The starting design was a nanobody directed at a DUF503 domain-containing protein from Bacillota, with its three binding loops set against a patch of helix and strand.

Target sequence: MFIRAIAIDIHIPGARTLKDKRQVLQSIIVRLRRLNLSVAEVGYQDQWQRAALGVAMVGADLGLLEQLQAQILRLIEESYPVEIAHWEIRDYE

Starting nanobody: QVKLQESGGGLVQPGESLTLSCAVSVRISSLFSMGWYRQAPGKQREMVASIRIGVKIKYLDSVKGRFTVSRDNTKNTVKLQMNSLKPEDTAIYYCNARRSRSYGDYDYWGQGTQVTVSS

Modelled complex:
């Protein structure tokens, strides 16, 4: 059994208010939760144009987790008006 | 700190193939992008192939259809398959990794490996 935690640093250049940021983030969070992922905002709560999303995923092997991570990153970058700046991963067995 | 080590360069005849390999000191899945650049004597360094987050792969126009970049997350390597080599492909080839979208402090380079295509 493998667990991957990923912290995704996101820029939202079009956000002009905290409400703008929340609308985008909430949509992302709901969509990721539909993939049976644990998701939360974990940083930059006081900034309108920046966020950190924490995601936790479980799988039988690391290859599955790599595919799921790629799906998550692609979904965020291609479906929302945001820019992924970088991310950090931690794996647990 | 990301460390990169290229291998697989050498001297070949036109029309032959080479495979370059880049060993990476961190998990490839933690990197924003990886790629291959080349620099011929007296020329500017140019992007040859790039793998970006998700599925974005870009190639220099002159190598499209001949070169293929790939990554192996289990072996922690990035490869450049170079087919139908031409004398114009003679250069030092560098592996590159970027930890973030922004340039600068997150841009890492290998030592380079020489590829020479004789005439």
């Amino acid at each position: 059994m493998f667990i991957r935690a990923i912290a995704i640093d996101i820029h939202i250049p079009g956000a002009r208010t905290l409400k703008d940021k929340r609308q985008v983030l909430q949509s992302i969070i709901v969509r990721l939760r539909r993939l049976n992922l644990s998701v939360a905002e974990v940083g930059y709560q006081d900034q309108w144009q920046r966020a950190a999303l924490g995601v936790a995923m479980v799988g039988a092997d690391l290859g599955l987790l790599e595919q799921l991570q790629a799906q998550i990153l692609r979904l965020i970058e291609e479906s929302y008006p945001v820019e992924i700046a970088h991310w950090e991963i931690r794996d647990y067995e | 700190q990301v460390k990169l080590q290229e291998s697989g360069g050498g001297l070949v005849q036109p029309g032959e193939s080479l495979t370059l390999s880049c060993a990476v000191s961190v998990r490839i899945s933690s990197l924003f992008s990886m790629g291959w650049y080349r620099q011929a004597p007296g020329k500017q360094r140019e992007m040859v192939a790039s793998i970006r987050i998700g599925v974005k792969i870009k190639y220099l126009d002159s190598v499209k259809g001949r070169f293929t970049v790939s990554r192996d997350n289990t072996k922690n390597t990035v490869k450049l398959q170079m087919n139908s080599l031409k004398p114009e492909d003679t250069a030092i080839y560098y592996c590159n990794a970027r930890r973030s979208r922004s340039y600068g402090d997150y841009d890492y380079w290998g030592q380079g490996t020489q590829v020479t295509v004789s005439s």

Residues are numbered sequentially along each chain, not by an antibody scheme. Every structure and effect described here came from computational prediction, not measurement.

In CDR1, Ser29 hydrogen-bonded to the target's Glu66, Gln69 and Trp87. In CDR2, Ile53 rested on the target's Leu73, Glu77, Ile84 and Trp87. The binder's Arg27, Arg52, Arg99 and Arg101 formed salt bridges with acidic target residues. Each candidate made substitutions in the parent, the best design up to then.

## Candidate 1

Ser29 to Arg and Leu31 to Ile were evaluated together, and the result was a far looser predicted binder than the parent. It could not be placed reliably on the target. Arginine may have been too bulky for the site where serine hydrogen-bonded to the target's Glu66, though neither substitution was isolated.

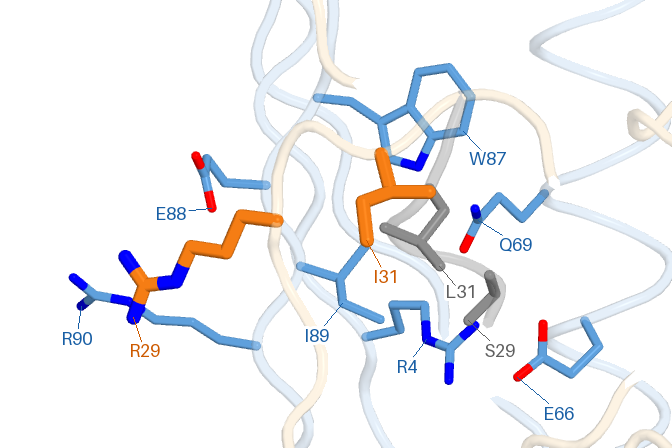
Ser29 to Arg and Leu31 to Ile, overlaid on the parent's pose near target Glu66, Gln69 and Trp87, with old side chains gray, new ones orange and target residues blue. Dashes in these pictures mark polar contacts in a single prediction; some don't hold up in repeat predictions, and the text doesn't count them.

## Candidate 2

For Leu31 to Ile with Ile53 to Leu, predicted affinity stayed about level. Leu53 kept contact with the target's Glu77 and Trp87 but lost Leu73 and Ile84. New salt bridges from the binder's Lys56 to the target's Glu77 and Glu78 perhaps compensated. The parent was retained.

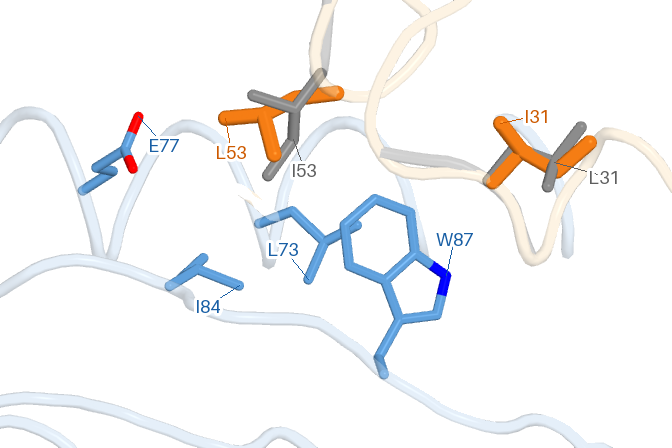
Ile53 to Leu and Leu31 to Ile, with target Leu73, Glu77, Ile84 and Trp87.

## Candidate 3

Adding Arg27 to Asp and Arg101 to Tyr was expected to weaken binding greatly. No dependable pose emerged. The arginines had paired with the target's Asp91 and Glu77 respectively, and neither replacement could supply that positive charge.

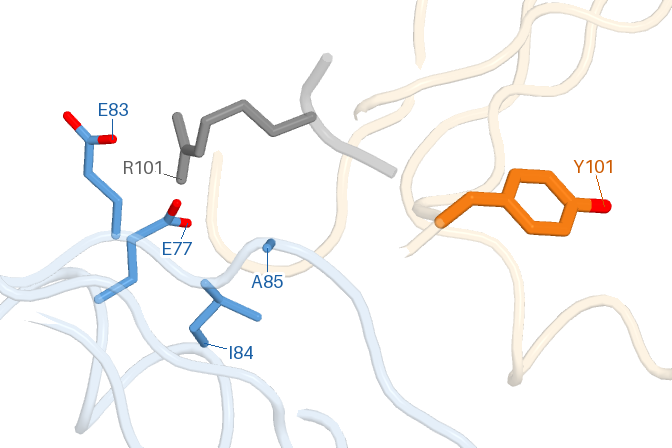
Arg101 to Tyr, overlaid on the parent's pose near target Glu77, Glu83 and Ile84.

## Candidate 4

Lys56 to Arg with Arg101 to Lys gave a much looser predicted binder. Its position was uncertain, although both charges were preserved. Arg101 had reached both the target's Glu77 and the backbone of Ile84, which lysine's single amino group might struggle to do. Position 56 may also have contributed.

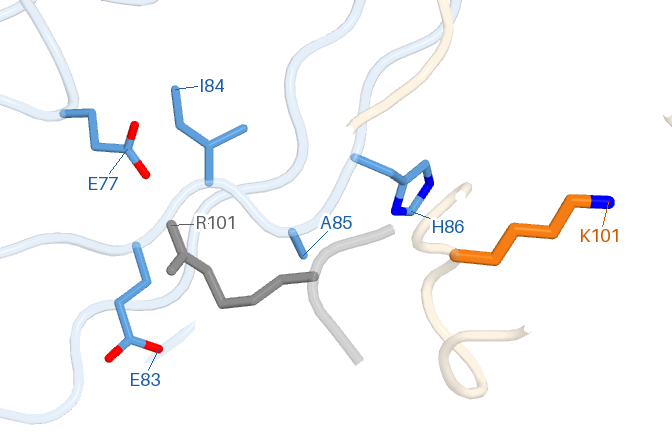
Arg101 to Lys, overlaid on the parent's pose near target Glu77 and Ile84.

## Candidate 5

Predicted affinity fell sharply with Leu31 to Gln and Phe32 to Met. Both original side chains had only grazed the target, around Trp87, so their contacts did little to explain why the pose became unreliable.

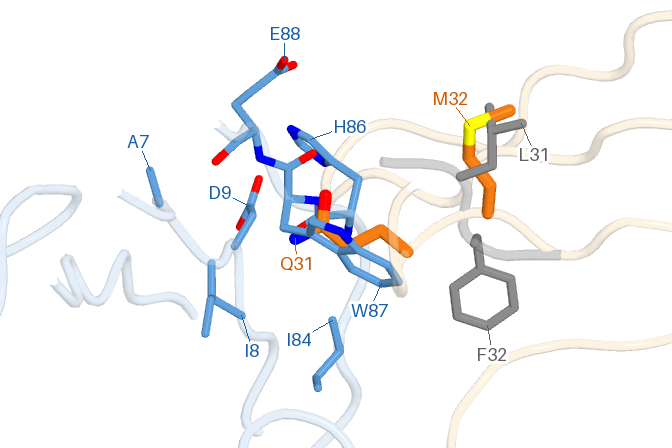
Leu31 to Gln and Phe32 to Met, overlaid on the parent's pose near target Ile84, His86 and Trp87.

## Candidate 6

Introducing Ser30 to Val and Ile53 to Met was expected to make binding far weaker. The model settled on no clear arrangement. Ser30 had leaned on the target's Ile89, while Ile53 sat between helix and strand. Either replacement might have disturbed that fit.

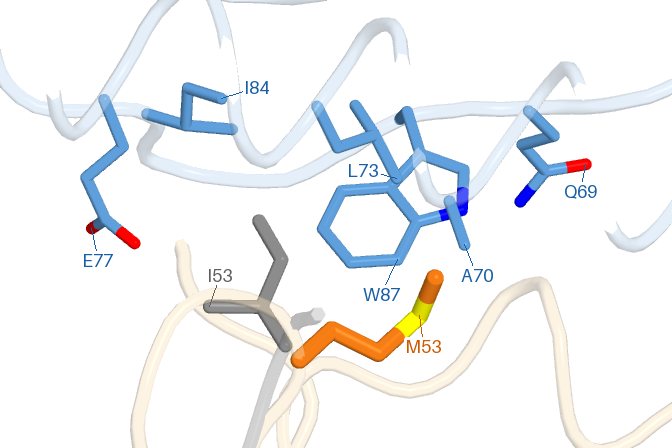
Ile53 to Met, overlaid on the parent's pose near target Leu73, Glu77, Ile84 and Trp87.

## Candidate 7

Phe32 to Asn was evaluated alone, and predicted binding was far looser. The binder lost its defined placement. The ring had only brushed the target's Ile84, Ala85 and Trp87, so it may have helped support the loop in this particular parent.

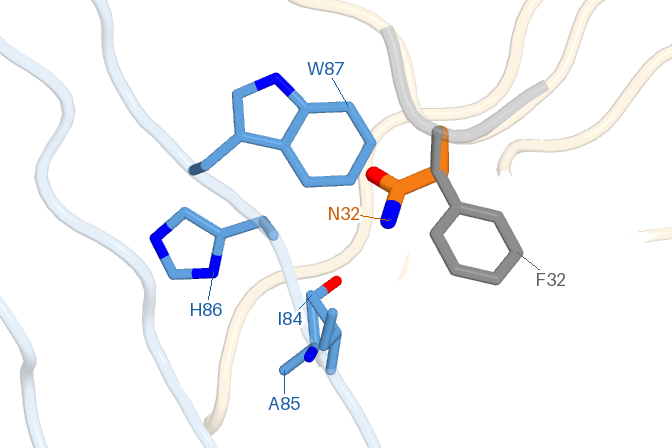
Phe32 to Asn, overlaid on the parent's pose near target Ile84, Ala85 and Trp87.

## Candidate 8

Tyr103 to Phe brought a steep decline in predicted affinity. This removed just a hydroxyl from a CDR3 residue with no consistent target contact, yet left the pose in doubt. The contacts offered no explanation.

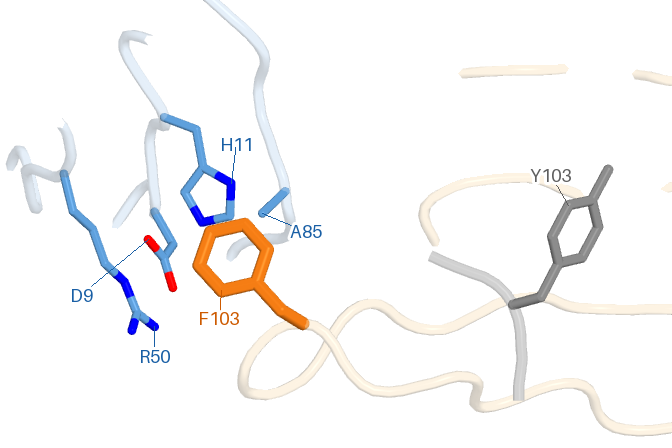
Tyr103 to Phe, overlaid on the parent's pose near target Asp9, His11 and Arg50.

## Candidate 9

Adding Phe32 to Leu and Gly54 to Ala was expected to weaken binding considerably. No trustworthy pose was found. Phe32's contacts had been light and Gly54 had no lasting ones, leaving the cause unclear.

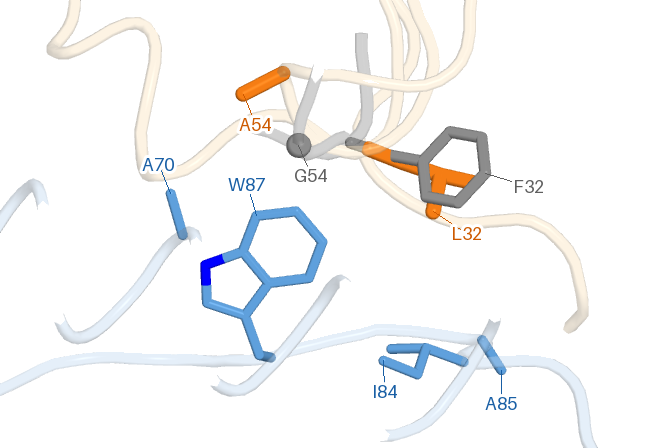
Phe32 to Leu and Gly54 to Ala, with target Ala70, Ile84 and Trp87.

## Candidate 10

Arg27 to Ser with Leu31 to Tyr produced a far looser predicted binder. Its placement was unresolved. Serine gave up the salt bridge to the target's Asp91, while tyrosine added bulk near the target's Trp87. Either could have mattered.

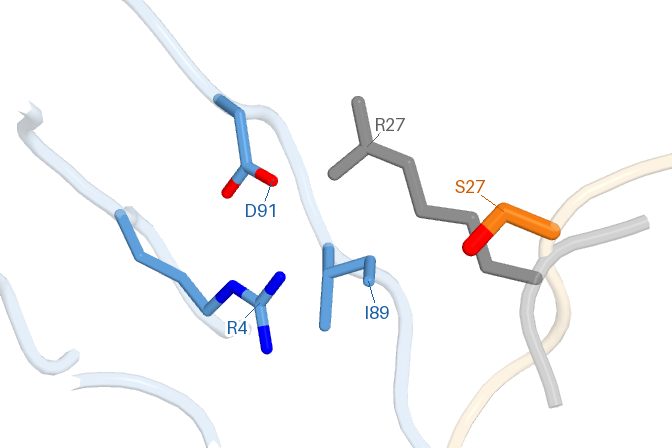
Arg27 to Ser, overlaid on the parent's pose near target Arg4, Ile89 and Asp91.

## Candidate 11

With Met34 to Val and Ile53 to Asn, predicted affinity improved, and this candidate became the parent. Asn53 stayed against the target's Leu73 and hydrogen-bonded to Glu77 and Trp87, suggesting that this partly greasy site also welcomed an amide.

The pose shifted too. The binder's Arg27 left the target's Asp91, Ile89 and similarly charged Arg4 to lie against Leu62 and pair with Glu66. The binder's Ser29 gained a hydrogen bond to Arg4. Position 34 made no regular target contact before or after, but an indirect contribution could not be excluded.

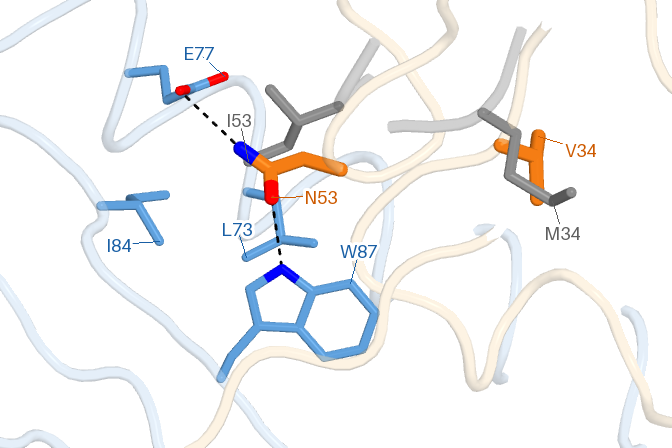
Ile53 to Asn and Met34 to Val, with target Leu73, Glu77, Ile84 and Trp87.

## Candidate 12

Adding Phe32 to Asn and Asp105 to Arg was expected to make binding much weaker. The pose became indeterminate. In the new parent, Phe32 lay against the target's Ala85, His86 and Trp87, so losing the ring may have cost packing. The charge reversal at 105, which had no stable target contact, could not be judged separately.

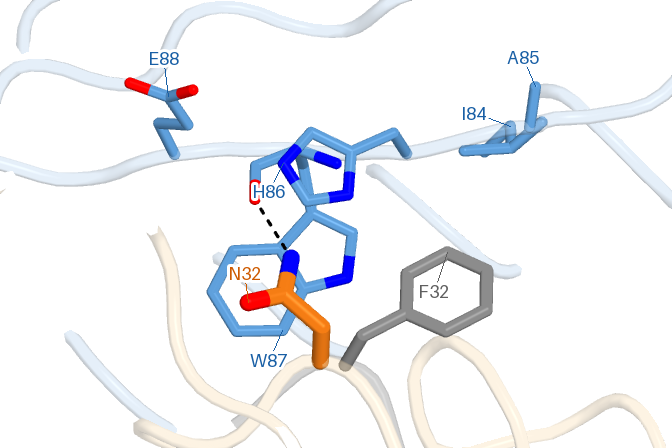
Phe32 to Asn, with target Ala85, His86 and Trp87.

## Candidate 13

Ser30 to Ala with Arg52 to Tyr yielded a far looser predicted binder. It had no convincing placement. Arg52 had paired with the target's Glu77 and hydrogen-bonded to the Ile84 backbone. Losing that charge was a plausible cause, though Ser30's contact with the target's Ile89 was also at stake.

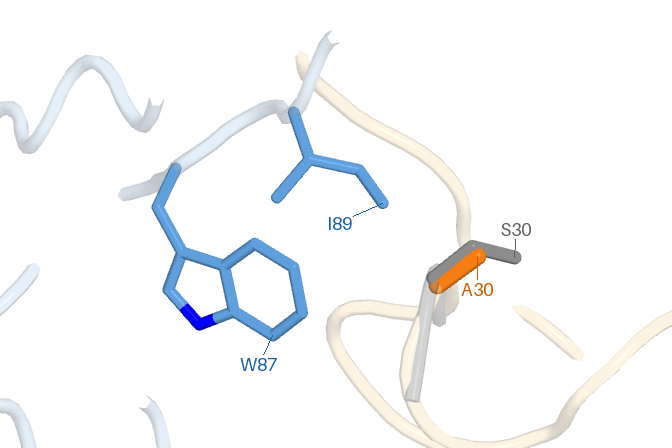
Ser30 to Ala, with target Trp87 and Ile89.

## Candidate 14

Gly54 to Leu brought a large rise in predicted affinity and was carried forward into a new parent. Where glycine had made no sustained contact, leucine nestled against the target's Gln69, Ala70 and Leu73. It probably helped by burying nonpolar helix surface, with the small Ala70 leaving room for it. As the only substitution, it earned the credit.

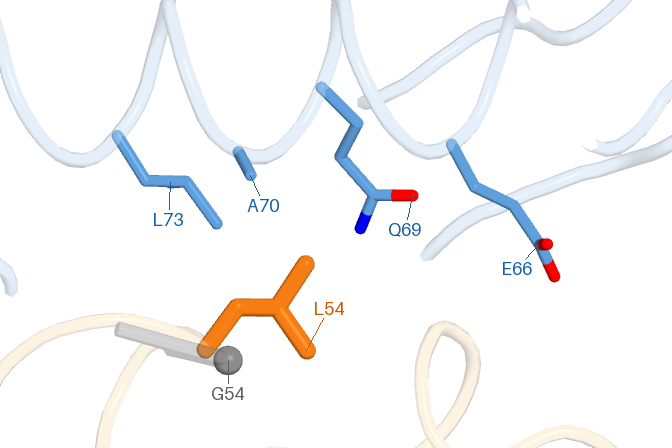
Gly54 to Leu, with target Gln69, Ala70 and Leu73.

## Candidate 15

Adding Ser30 to Ile and Phe32 to Asn was expected to leave binding about the same. Ile30 only skimmed the target's Arg4, Trp87 and Ile89. Asn32 gave up the target's Ala85 and His86 but stayed against Trp87 and hydrogen-bonded to its backbone. Asn32 had appeared in earlier steep declines, so its effect seemed to depend on context, perhaps on Leu54 or Ile30. The parent stayed in place.

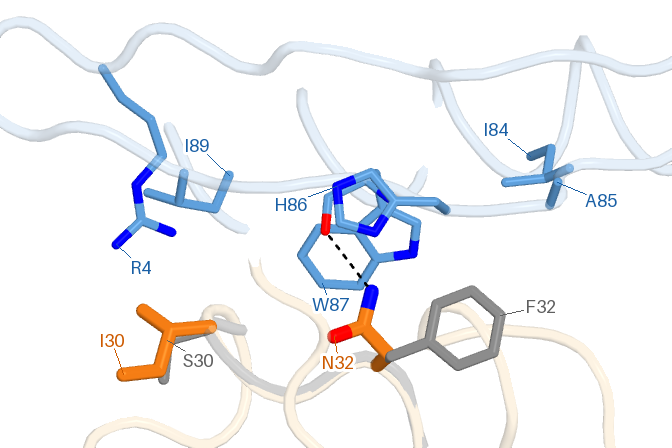
Phe32 to Asn and Ser30 to Ile, with target Arg4, Trp87 and Ile89.

## Candidate 16

Ser30 to Ile was next paired with Asn53 to Thr, giving a far looser predicted binder. The pose was no longer dependable. Since Ile30 had just been tolerated alongside Asn32, suspicion fell on threonine, which may have been too short to reproduce Asn53's hydrogen bonds to the target's Glu77 and Trp87.

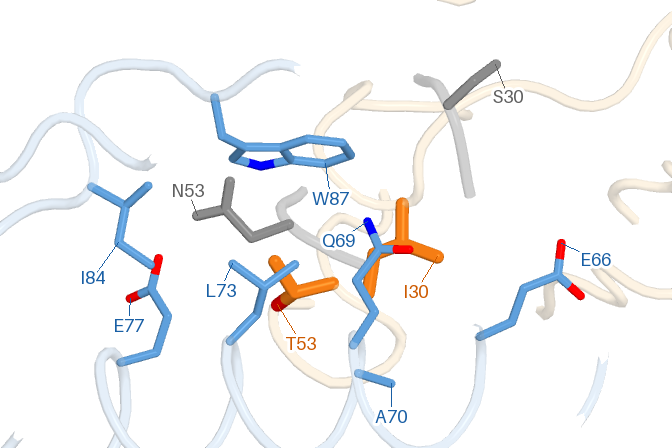
Asn53 to Thr and Ser30 to Ile, overlaid on the parent's pose near target Leu73, Glu77, Trp87 and Ile89.

## Candidate 17

Predicted affinity declined with Arg101 to Glu. In this parent, Arg101 formed a salt bridge with the target's Glu88. Glutamate lost that pairing and made only glancing contact with His86 and Glu88, plausibly because like charges repel. A new backbone hydrogen bond from the binder's Ser102 to Glu88 apparently did not make up the loss.

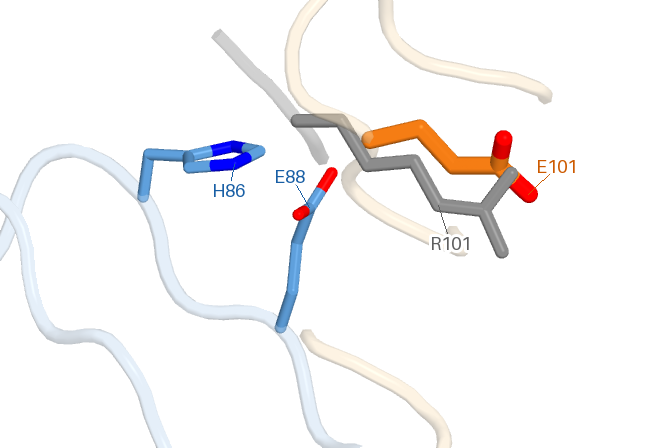
Arg101 to Glu, with target His86 and Glu88.

## What the target favored

The best design was candidate 14, carrying Met34 to Val, Ile53 to Asn and Gly54 to Leu. It was predicted to bind far more tightly than the starting design, with a confidently modelled interface.

Final nanobody: QVKLQESGGGLVQPGESLTLSCAVSVRISSLFSVGWYRQAPGKQREMVASIRNLVKIKYLDSVKGRFTVSRDNTKNTVKLQMNSLKPEDTAIYYCNARRSRSYGDYDYWGQGTQVTVSS

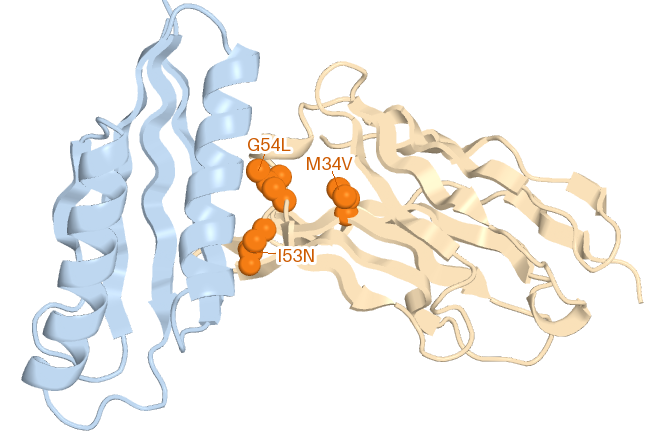
The final complex, with the target pale blue, the binder pale orange and side chains that differ from the start as orange spheres.

The predictions favored nonpolar cover for the target's helical face, supplied by binder Leu54 over Gln69, Ala70 and Leu73, with Val55 against Ala70 and Arg74. Beside them, binder position 53 did best with an amide able to hydrogen-bond to the target's Glu77 and Trp87.

Positive binder side chains met the surrounding acids: Arg27 at the target's Glu66, Arg52 and Lys56 at Glu77, and Arg101 at Glu88. In CDR1, the small, polar Ser29 bonded to the target's Arg4, Glu66 and Gln69, while Ser30 and Phe32 rested on the strand from Ala85 to Ile89.

The predictions argued against a negative charge at binder position 101 and, less directly, against replacing Arg27, Ser29 or Arg52. They also urged caution with Phe32, which proved replaceable in only one setting, and with Tyr103, which mattered in the starting design despite lacking a persistent target contact.